# A minibinder at the surface of a MoaD/ThiS family protein

The target is a MoaD/ThiS family protein from Sphingomonas.

Target sequence: MERVTSAFEYEGLQMNVRFYGRLADLLGEQMKLDMADCSIGQLRAAIADRHPLARAEILSQRVRACVHDVIAGEDHLVGAGGTVEFFPPVSGG

Starting binder: GKVTTIENENYELEADDGGNVYIIAKKPNMVLYYDAKKPEESAKRIYERLERRRASMNQEQLNSLREIADALRKLGRDEVADVIEKFLQ

This is the structural model for those sequences.
């Protein structure tokens, strides 16, 4: 029997990103990006490059990133198929 | 609009007058986010996020979450406090 190679290219070659609050207003609640392993900082830069109107917001140091429900720093690596969430501060009213 | 902020060694909390709440819980190092425009969805998301971490939480972290719920009560953010207290039961 020939080797059975799963036909799945881990759909996890896409990075899954969720946005909340004002970020969701600018970028939508969910985004899928075709990205290999990257840092949170690289992910922000990639989002900013693709969505210039959201650049200031996504690059803000007050926006926190979370991976698996834990706050992740800028150097934290996220692999293909990973999920990252970005939370902005409240802005009043 | 007004933003009330509280920061201490256990958490950072921001609450605006529209009912939105943003909390950085330093113990257990997570974000709790309540969007007043989506109260049921927000409550469900907060509860599920806490529940996913339950098995890894120690008593210090649970005590810190209690402090956050108490602070929310004092600020009149009962809907958000309710979610955290439900988890702590």
């Amino acid at each position: 029997m020939e080797r059975v190679t799963s036909a799945f290219e881990y759909e996890g070659l896409q990075m899954n990103v969720r946005f909340y609050g004002r970020l969701a207003d600018l970028l939508g609640e969910q985004m899928k990006l075709d990205m290999a392993d990257c840092s949170i900082g690289q992910l922000r830069a990639a989002i900013a490059d693709r969505h210039p109107l959201a650049r200031a917001e996504i690059l803000s140091q007050r926006v926190r990133a979370c991976v698996h429900d834990v706050i992740a720093g800028e150097d934290h690596l996220v692999g293909a198929g990973g999920t990252v969430e970005f939370f902005p501060p409240v802005s009043g009213g | 609009g007004k933003v009330t902020t509280i920061e201490n060694e256990n958490y950072e909390l921001e609450a605006d007058d529209g009912g939105n709440v943003y909390i950085i819980a330093k113990k257990p190092n997570m974000v709790l986010y309540y969007d007043a425009k989506k109260p049921e969805e927000s409550a469900k998301r907060i509860y599920e996020r806490l529940e996913r971490r339950r098995a890894s939480m120690n008593q210090e972290q649970l005590n810190s979450l209690r402090e956050i719920a108490d602070a929310l009560r004092k600020l009149g953010r009962d809907e958000v406090a309710d979610v955290i207290e439900k988890f702590l039961q």

All structures and binding outcomes here are computed predictions, untested by experiment.

## The helical contacts and the periphery

Changing the binder's arginine 45 to glutamate and arginine 52 to isoleucine greatly reduces predicted binding relative to the starting design. Glu45 replaces a repulsion from target Arg18 with a salt bridge, but lies near target Glu85, another acid. Ile52 gives up a salt bridge to target Asp69. Either substitution could be responsible.

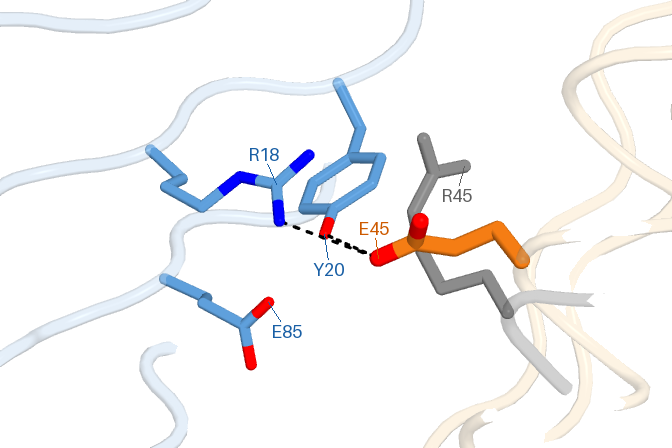
Arginine 45 to glutamate, with the old side chain gray, the new one orange, and target Arg18, Tyr20 and Glu85 blue. Throughout, dashed lines are the polar contacts of just the one model drawn; the discussion ignores those that don't recur across predictions.

Carrying glutamate 7 to aspartate, the binder is predicted to bind better than the starting design. Neither side chain on this first strand steadily touches the target, and small shifts elsewhere do not explain the gain. This mutant becomes the template, the best design so far, on which further substitutions are made.

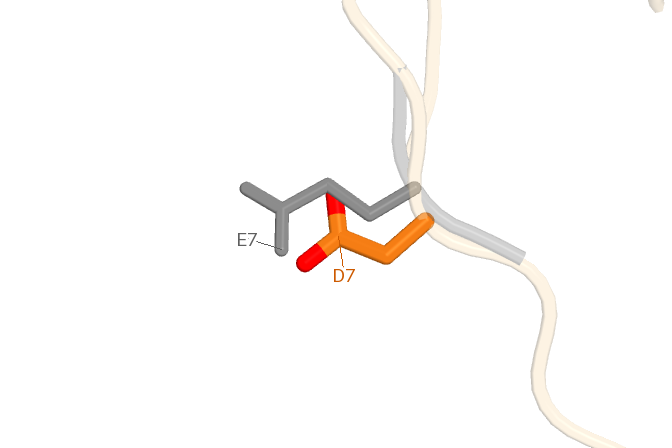
Glutamate 7 to aspartate, with no target residue close enough to draw.

Modelling asparagine 63 to aspartate suggests essentially unchanged binding. This position in the second helix makes no lasting target contact in either form, and the template keeps Asn63.

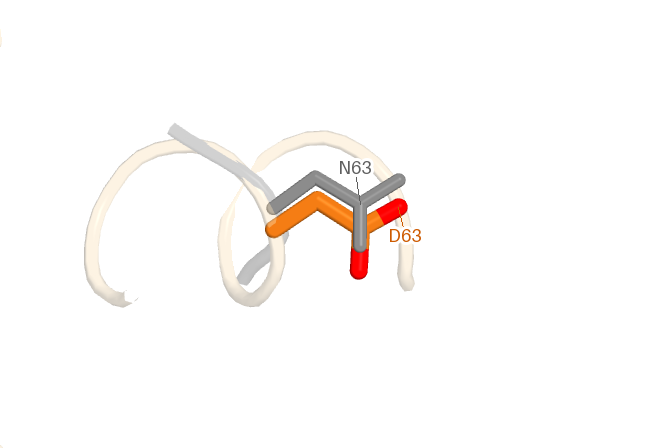
Asparagine 63 to aspartate, with no target residue nearby.

## The sheet and its edge

With glutamate 14 to arginine and isoleucine 24 to valine in place, predicted binding is far weaker than the template's. On the second strand, Glu14 forms a salt bridge with target Arg62 and hydrogen bonds with target Val90 and Ser91. Arg14 loses these and sets a positive charge beside Arg62. Since Val24 still rests against target Arg64, the charge reversal is the likelier cause.

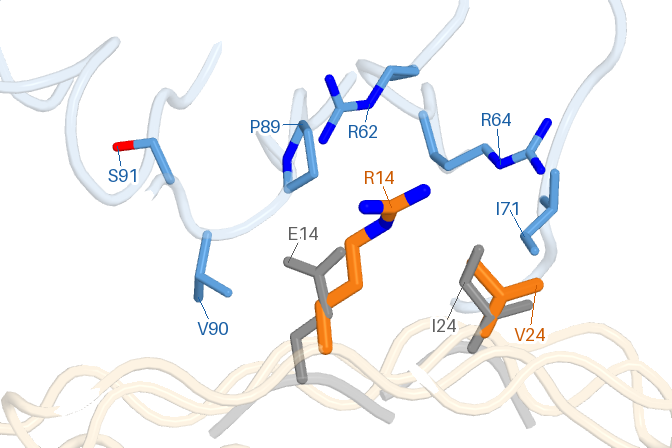
Glutamate 14 to arginine and isoleucine 24 to valine, near target Arg62, Arg64 and Val90.

In the mutant with valine 31 to proline and arginine 52 to lysine, predicted binding is diminished. Lys52 keeps the bridge to target Asp69. Pro31, on the fourth strand, still meets target Cys66, Ile71 and Phe87 but leaves Arg64, while binder Tyr22 slips off target Pro88 and Pro89. The cost cannot be assigned to one substitution.

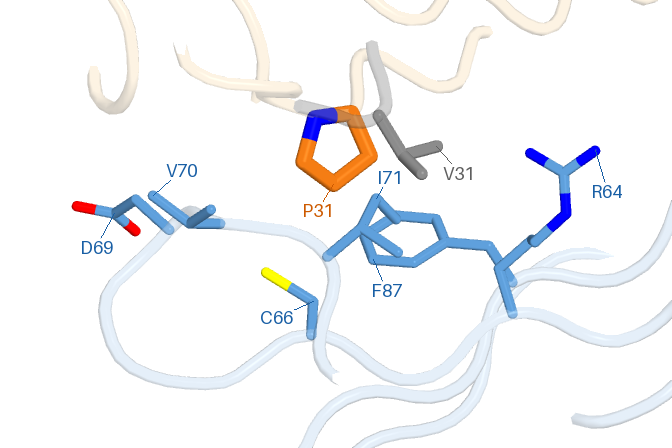
Valine 31 to proline, facing target Cys66, Ile71 and Phe87.

What asparagine 29 to isoleucine and methionine 30 to glutamate do to predicted binding is reduce it sharply. In the template, Asn29 lies against target Val70 and hydrogen-bonds to the backbone of target Ile71, while Met30 grazes target Asp69. Lost hydrogen bonding or repulsion between acids might matter, but the mutant cannot be placed reliably, so its contacts are unknown.

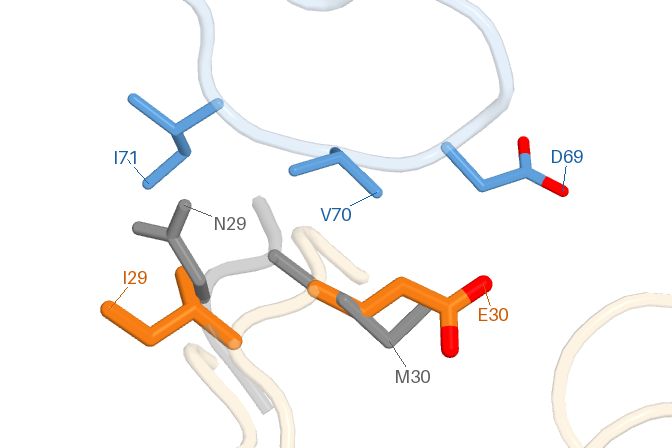
Asparagine 29 to isoleucine and methionine 30 to glutamate, with target Asp69, Val70 and Ile71.

Carrying glutamate 14 to threonine and arginine 52 to tyrosine, the binder is expected to bind far worse than the template. Thr14 retains only packing against target Val90, and Tyr52 finds no steady partner. The salt bridges to target Arg62 and Asp69 both disappear, and a new one from binder Glu12 to target Arg64 apparently cannot compensate.

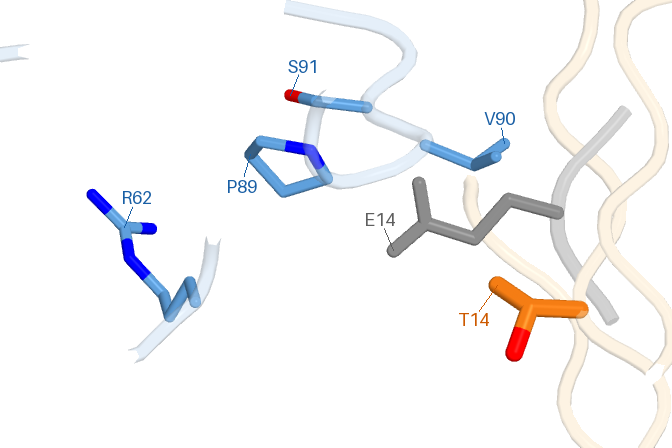
Glutamate 14 to threonine, near target Arg62, Val90 and Ser91.

Modelling aspartate 16 to valine suggests about the same binding. Both side chains lean on target Val90 from the second strand, so a more hydrophobic partner seems to add little. The template keeps Asp16.

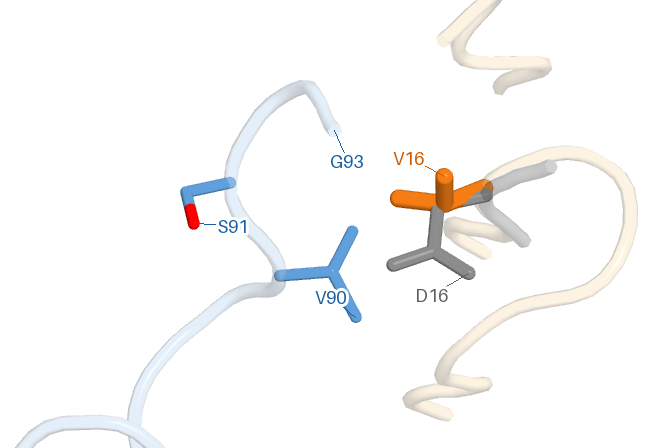
Aspartate 16 to valine, beside target Val90 and Ser91.

## Charges on the loop and first helix

With lysine 38 to valine in place, predicted binding is much weaker than the template's. Lys38 reaches from a binder loop to pair with target Glu29, whereas the short, neutral valine holds no contact. The lost salt bridge is the probable cause.

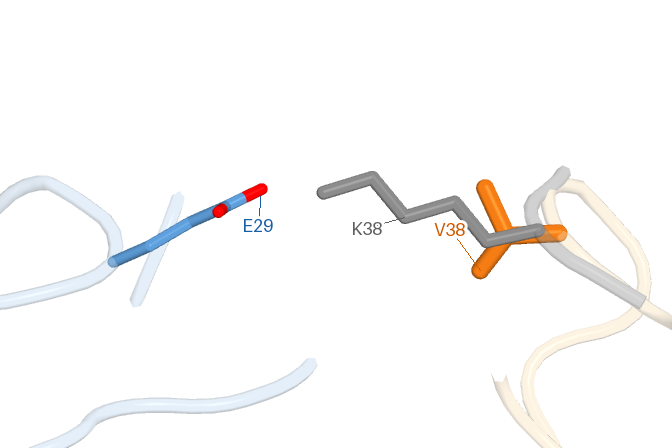
Lysine 38 to valine, opposite target Glu29.

In the mutant with arginine 52 to tyrosine alone, computed binding is greatly diminished. Tyrosine cannot replace the salt bridge to target Asp69, and binder Asn29 also loses its hydrogen bonds to target Ile71. Arg52 may therefore help hold the neighbouring strand against the target.

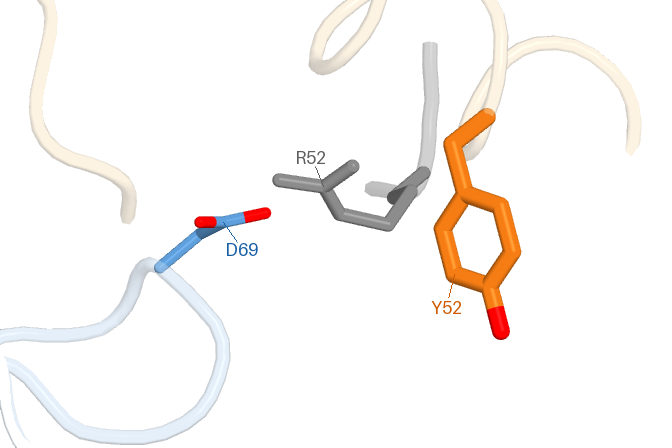
Arginine 52 to tyrosine, opposite target Asp69.

## Across the sheet face and adjoining helix

Changing glutamate 12 to aspartate and glutamate 14 to tyrosine reduces predicted binding severely. The shorter Asp12 loses a marginal contact with target Arg64. Tyr14 touches target Val90 but lacks glutamate's bridge to target Arg62 and its hydrogen bonds, again suggesting that packing alone is insufficient here.

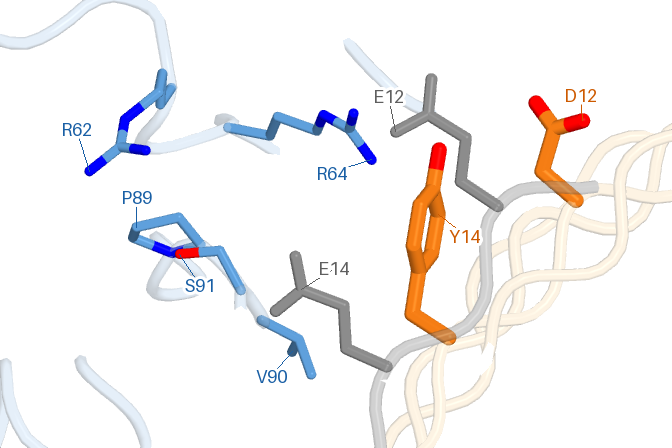
Glutamate 12 to aspartate and glutamate 14 to tyrosine, near target Arg62, Arg64 and Val90.

Carrying methionine 30 to isoleucine and valine 31 to isoleucine, the binder is predicted to bind worse than the template. Both positions keep their partners, but hydrogen bonds vanish between binder Arg49 and target Tyr20, and between binder Arg53 and the target's Asp69 backbone. The reshaped side chains may shift how the helix sits.

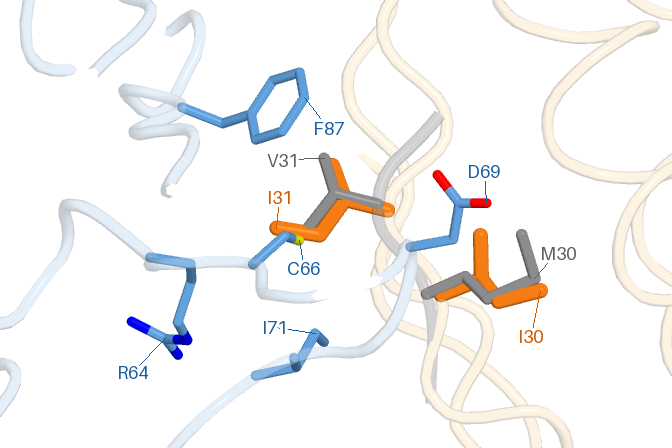
Methionine 30 and valine 31 each to isoleucine, with target Cys66, Asp69, Ile71 and Phe87.

Modelling glutamate 14 to leucine with tyrosine 22 to valine suggests far poorer binding. Leu14 cannot make glutamate's polar contacts. On the third strand, Tyr22 spans target Pro88, Pro89 and Val90, while the smaller valine reaches only Val90. Both losses plausibly contribute.

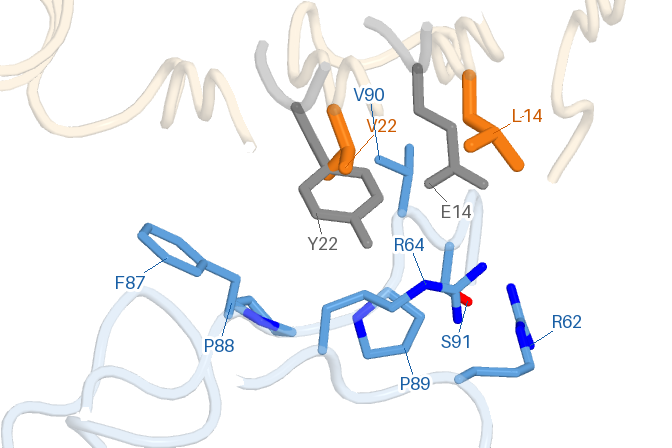
Glutamate 14 to leucine and tyrosine 22 to valine, near target Arg62, Pro88, Pro89 and Val90.

With methionine 30 to phenylalanine and arginine 45 to proline in place, expected binding is far weaker than the template's. Phe30 only brushes target Asp69. Pro45 removes a like charge near target Arg18, but proline lacks the backbone hydrogen that a helix needs. Distortion could explain why binder Glu14 also loses its bridge to target Arg62, although neither substitution is tested alone.

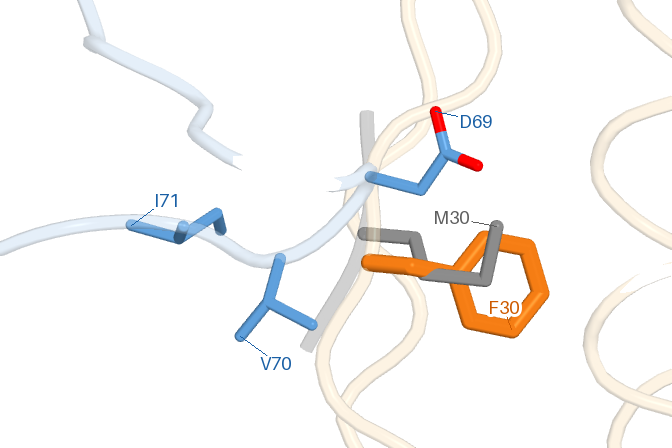
Methionine 30 to phenylalanine, beside target Asp69, Val70 and Ile71.

In the mutant with valine 3 to leucine and arginine 49 to tyrosine, predicted binding falls steeply. Position 3 trades contact with target Ser91 for Val90 and Gly92. Arg49, on the first helix, bridges target Asp69 and Glu85 and hydrogen-bonds to target Tyr20, whereas tyrosine merely rests on Asp69. Losing that network is probably the greater cost.

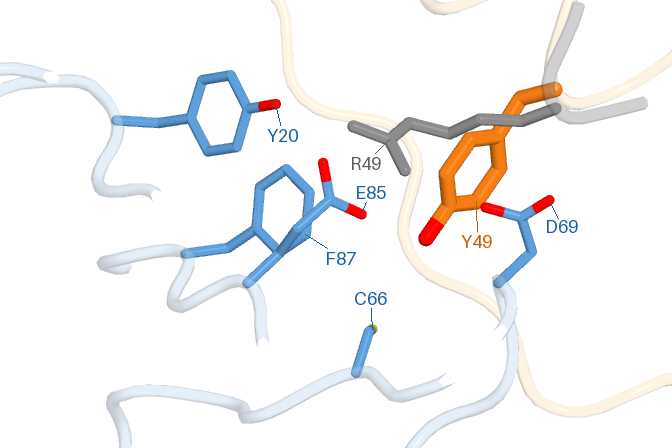
Arginine 49 to tyrosine, among target Tyr20, Asp69 and Glu85.

What aspartate 16 to arginine and tyrosine 22 to arginine do to predicted binding is improve it. Arg16 exchanges packing on target Val90 for a hydrogen bond to its backbone. Arg22 leaves Val90 but keeps contact with target Pro88 and Pro89, adds Phe87, and hydrogen-bonds to the target backbone at Arg62 and Phe87. Arginine seems suited here because its long stem packs while its tip donates to carbonyl oxygens. Both substitutions enter the template.

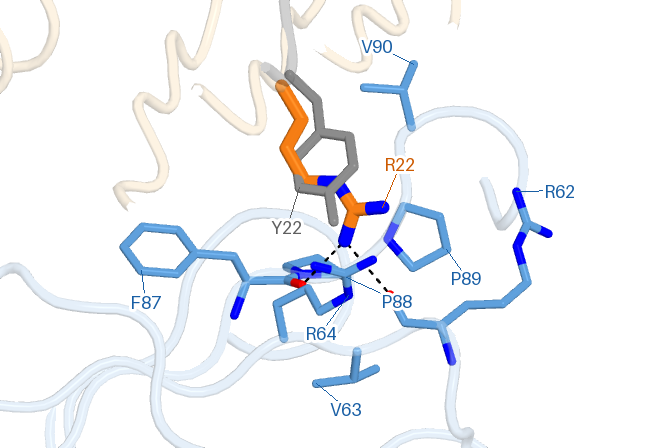
Tyrosine 22 to arginine, among target Arg62, Phe87, Pro88 and Pro89.

## Around the target's aspartates and hydrophobic patch

Carrying arginine 53 to asparagine, the binder is predicted to bind worse than the new template. From the first helix, Arg53 lies against target Asp69 and hydrogen-bonds to its backbone. Asparagine scarcely reaches that residue and is probably too short to keep the bond.

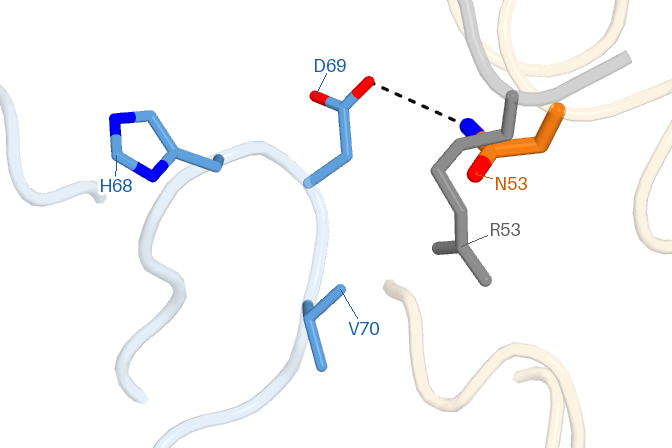
Arginine 53 to asparagine, near target His68, Asp69 and Val70.

Modelling lysine 37 to tyrosine suggests much poorer binding. In the template, this loop lysine forms a salt bridge with target Asp25, which a neutral ring could not reproduce. The explanation is tentative because the mutant has no dependable modelled position on the target.

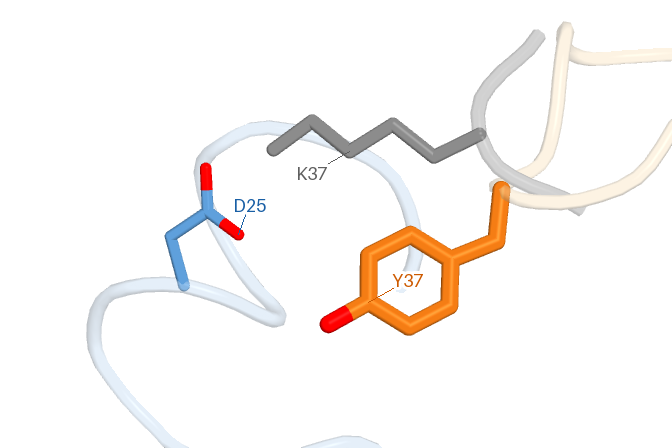
Lysine 37 to tyrosine, overlaid on the template's pose beside target Asp25.

With arginine 16 to aspartate and valine 31 to proline in place, predicted binding is about the same as the template's. Asp16 swaps the backbone hydrogen bond for packing on target Val90 and Gly92, and Pro31 keeps valine's contacts with target Cys66, Ile71 and Phe87. This hints that binder Arg22 matters more than Arg16, though the two new substitutions could offset each other. Neither is kept.

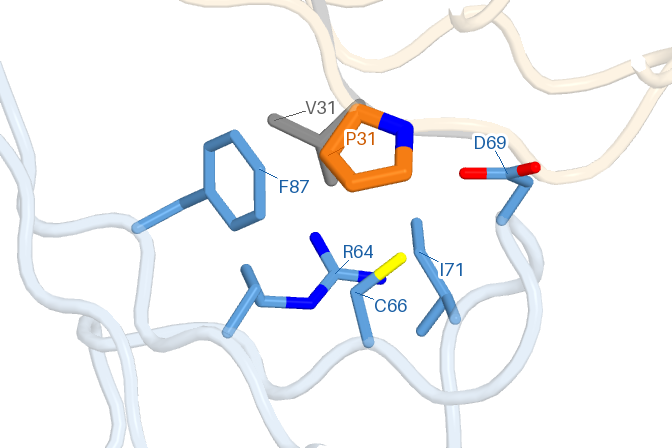
Valine 31 to proline, against target Cys66, Ile71 and Phe87.

## The whole interface

The best design carries glutamate 7 to aspartate, aspartate 16 to arginine and tyrosine 22 to arginine, and is predicted to bind far better than the start.

Final binder: GKVTTIDNENYELEARDGGNVRIIAKKPNMVLYYDAKKPEESAKRIYERLERRRASMNQEQLNSLREIADALRKLGRDEVADVIEKFLQ

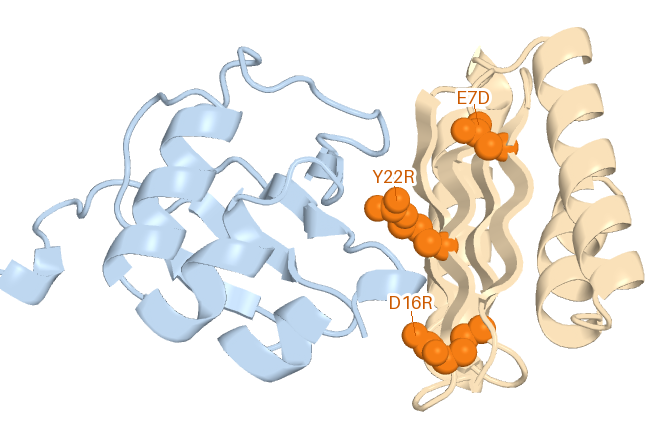
The final complex, with the target pale blue, the binder pale orange and the substituted side chains as orange spheres.

The predictions favor long, positive side chains facing the target's acids. Single substitutions support binder Lys37 opposite Asp25, Lys38 opposite Glu29, and Arg52 and Arg53 at Asp69. Paired substitutions point to binder Arg49 between target Asp69 and Glu85, and to a complementary acid, binder Glu14, opposite target Arg62.

On the binder's sheet, they favor arginine at 22 to combine packing with hydrogen bonds to the target backbone, Asn29 beside target Ile71, and a compact nonpolar residue at 31 against target Cys66, Ile71 and Phe87. Binder positions 16 and 63 appear tolerant, and the benefit of Asp7 remains unexplained.

They disfavor trading salt bridges for hydrophobic or aromatic side chains and shortening binder position 53. Less certainly, they argue against a small residue at 22, added bulk at 31 and proline within the first helix.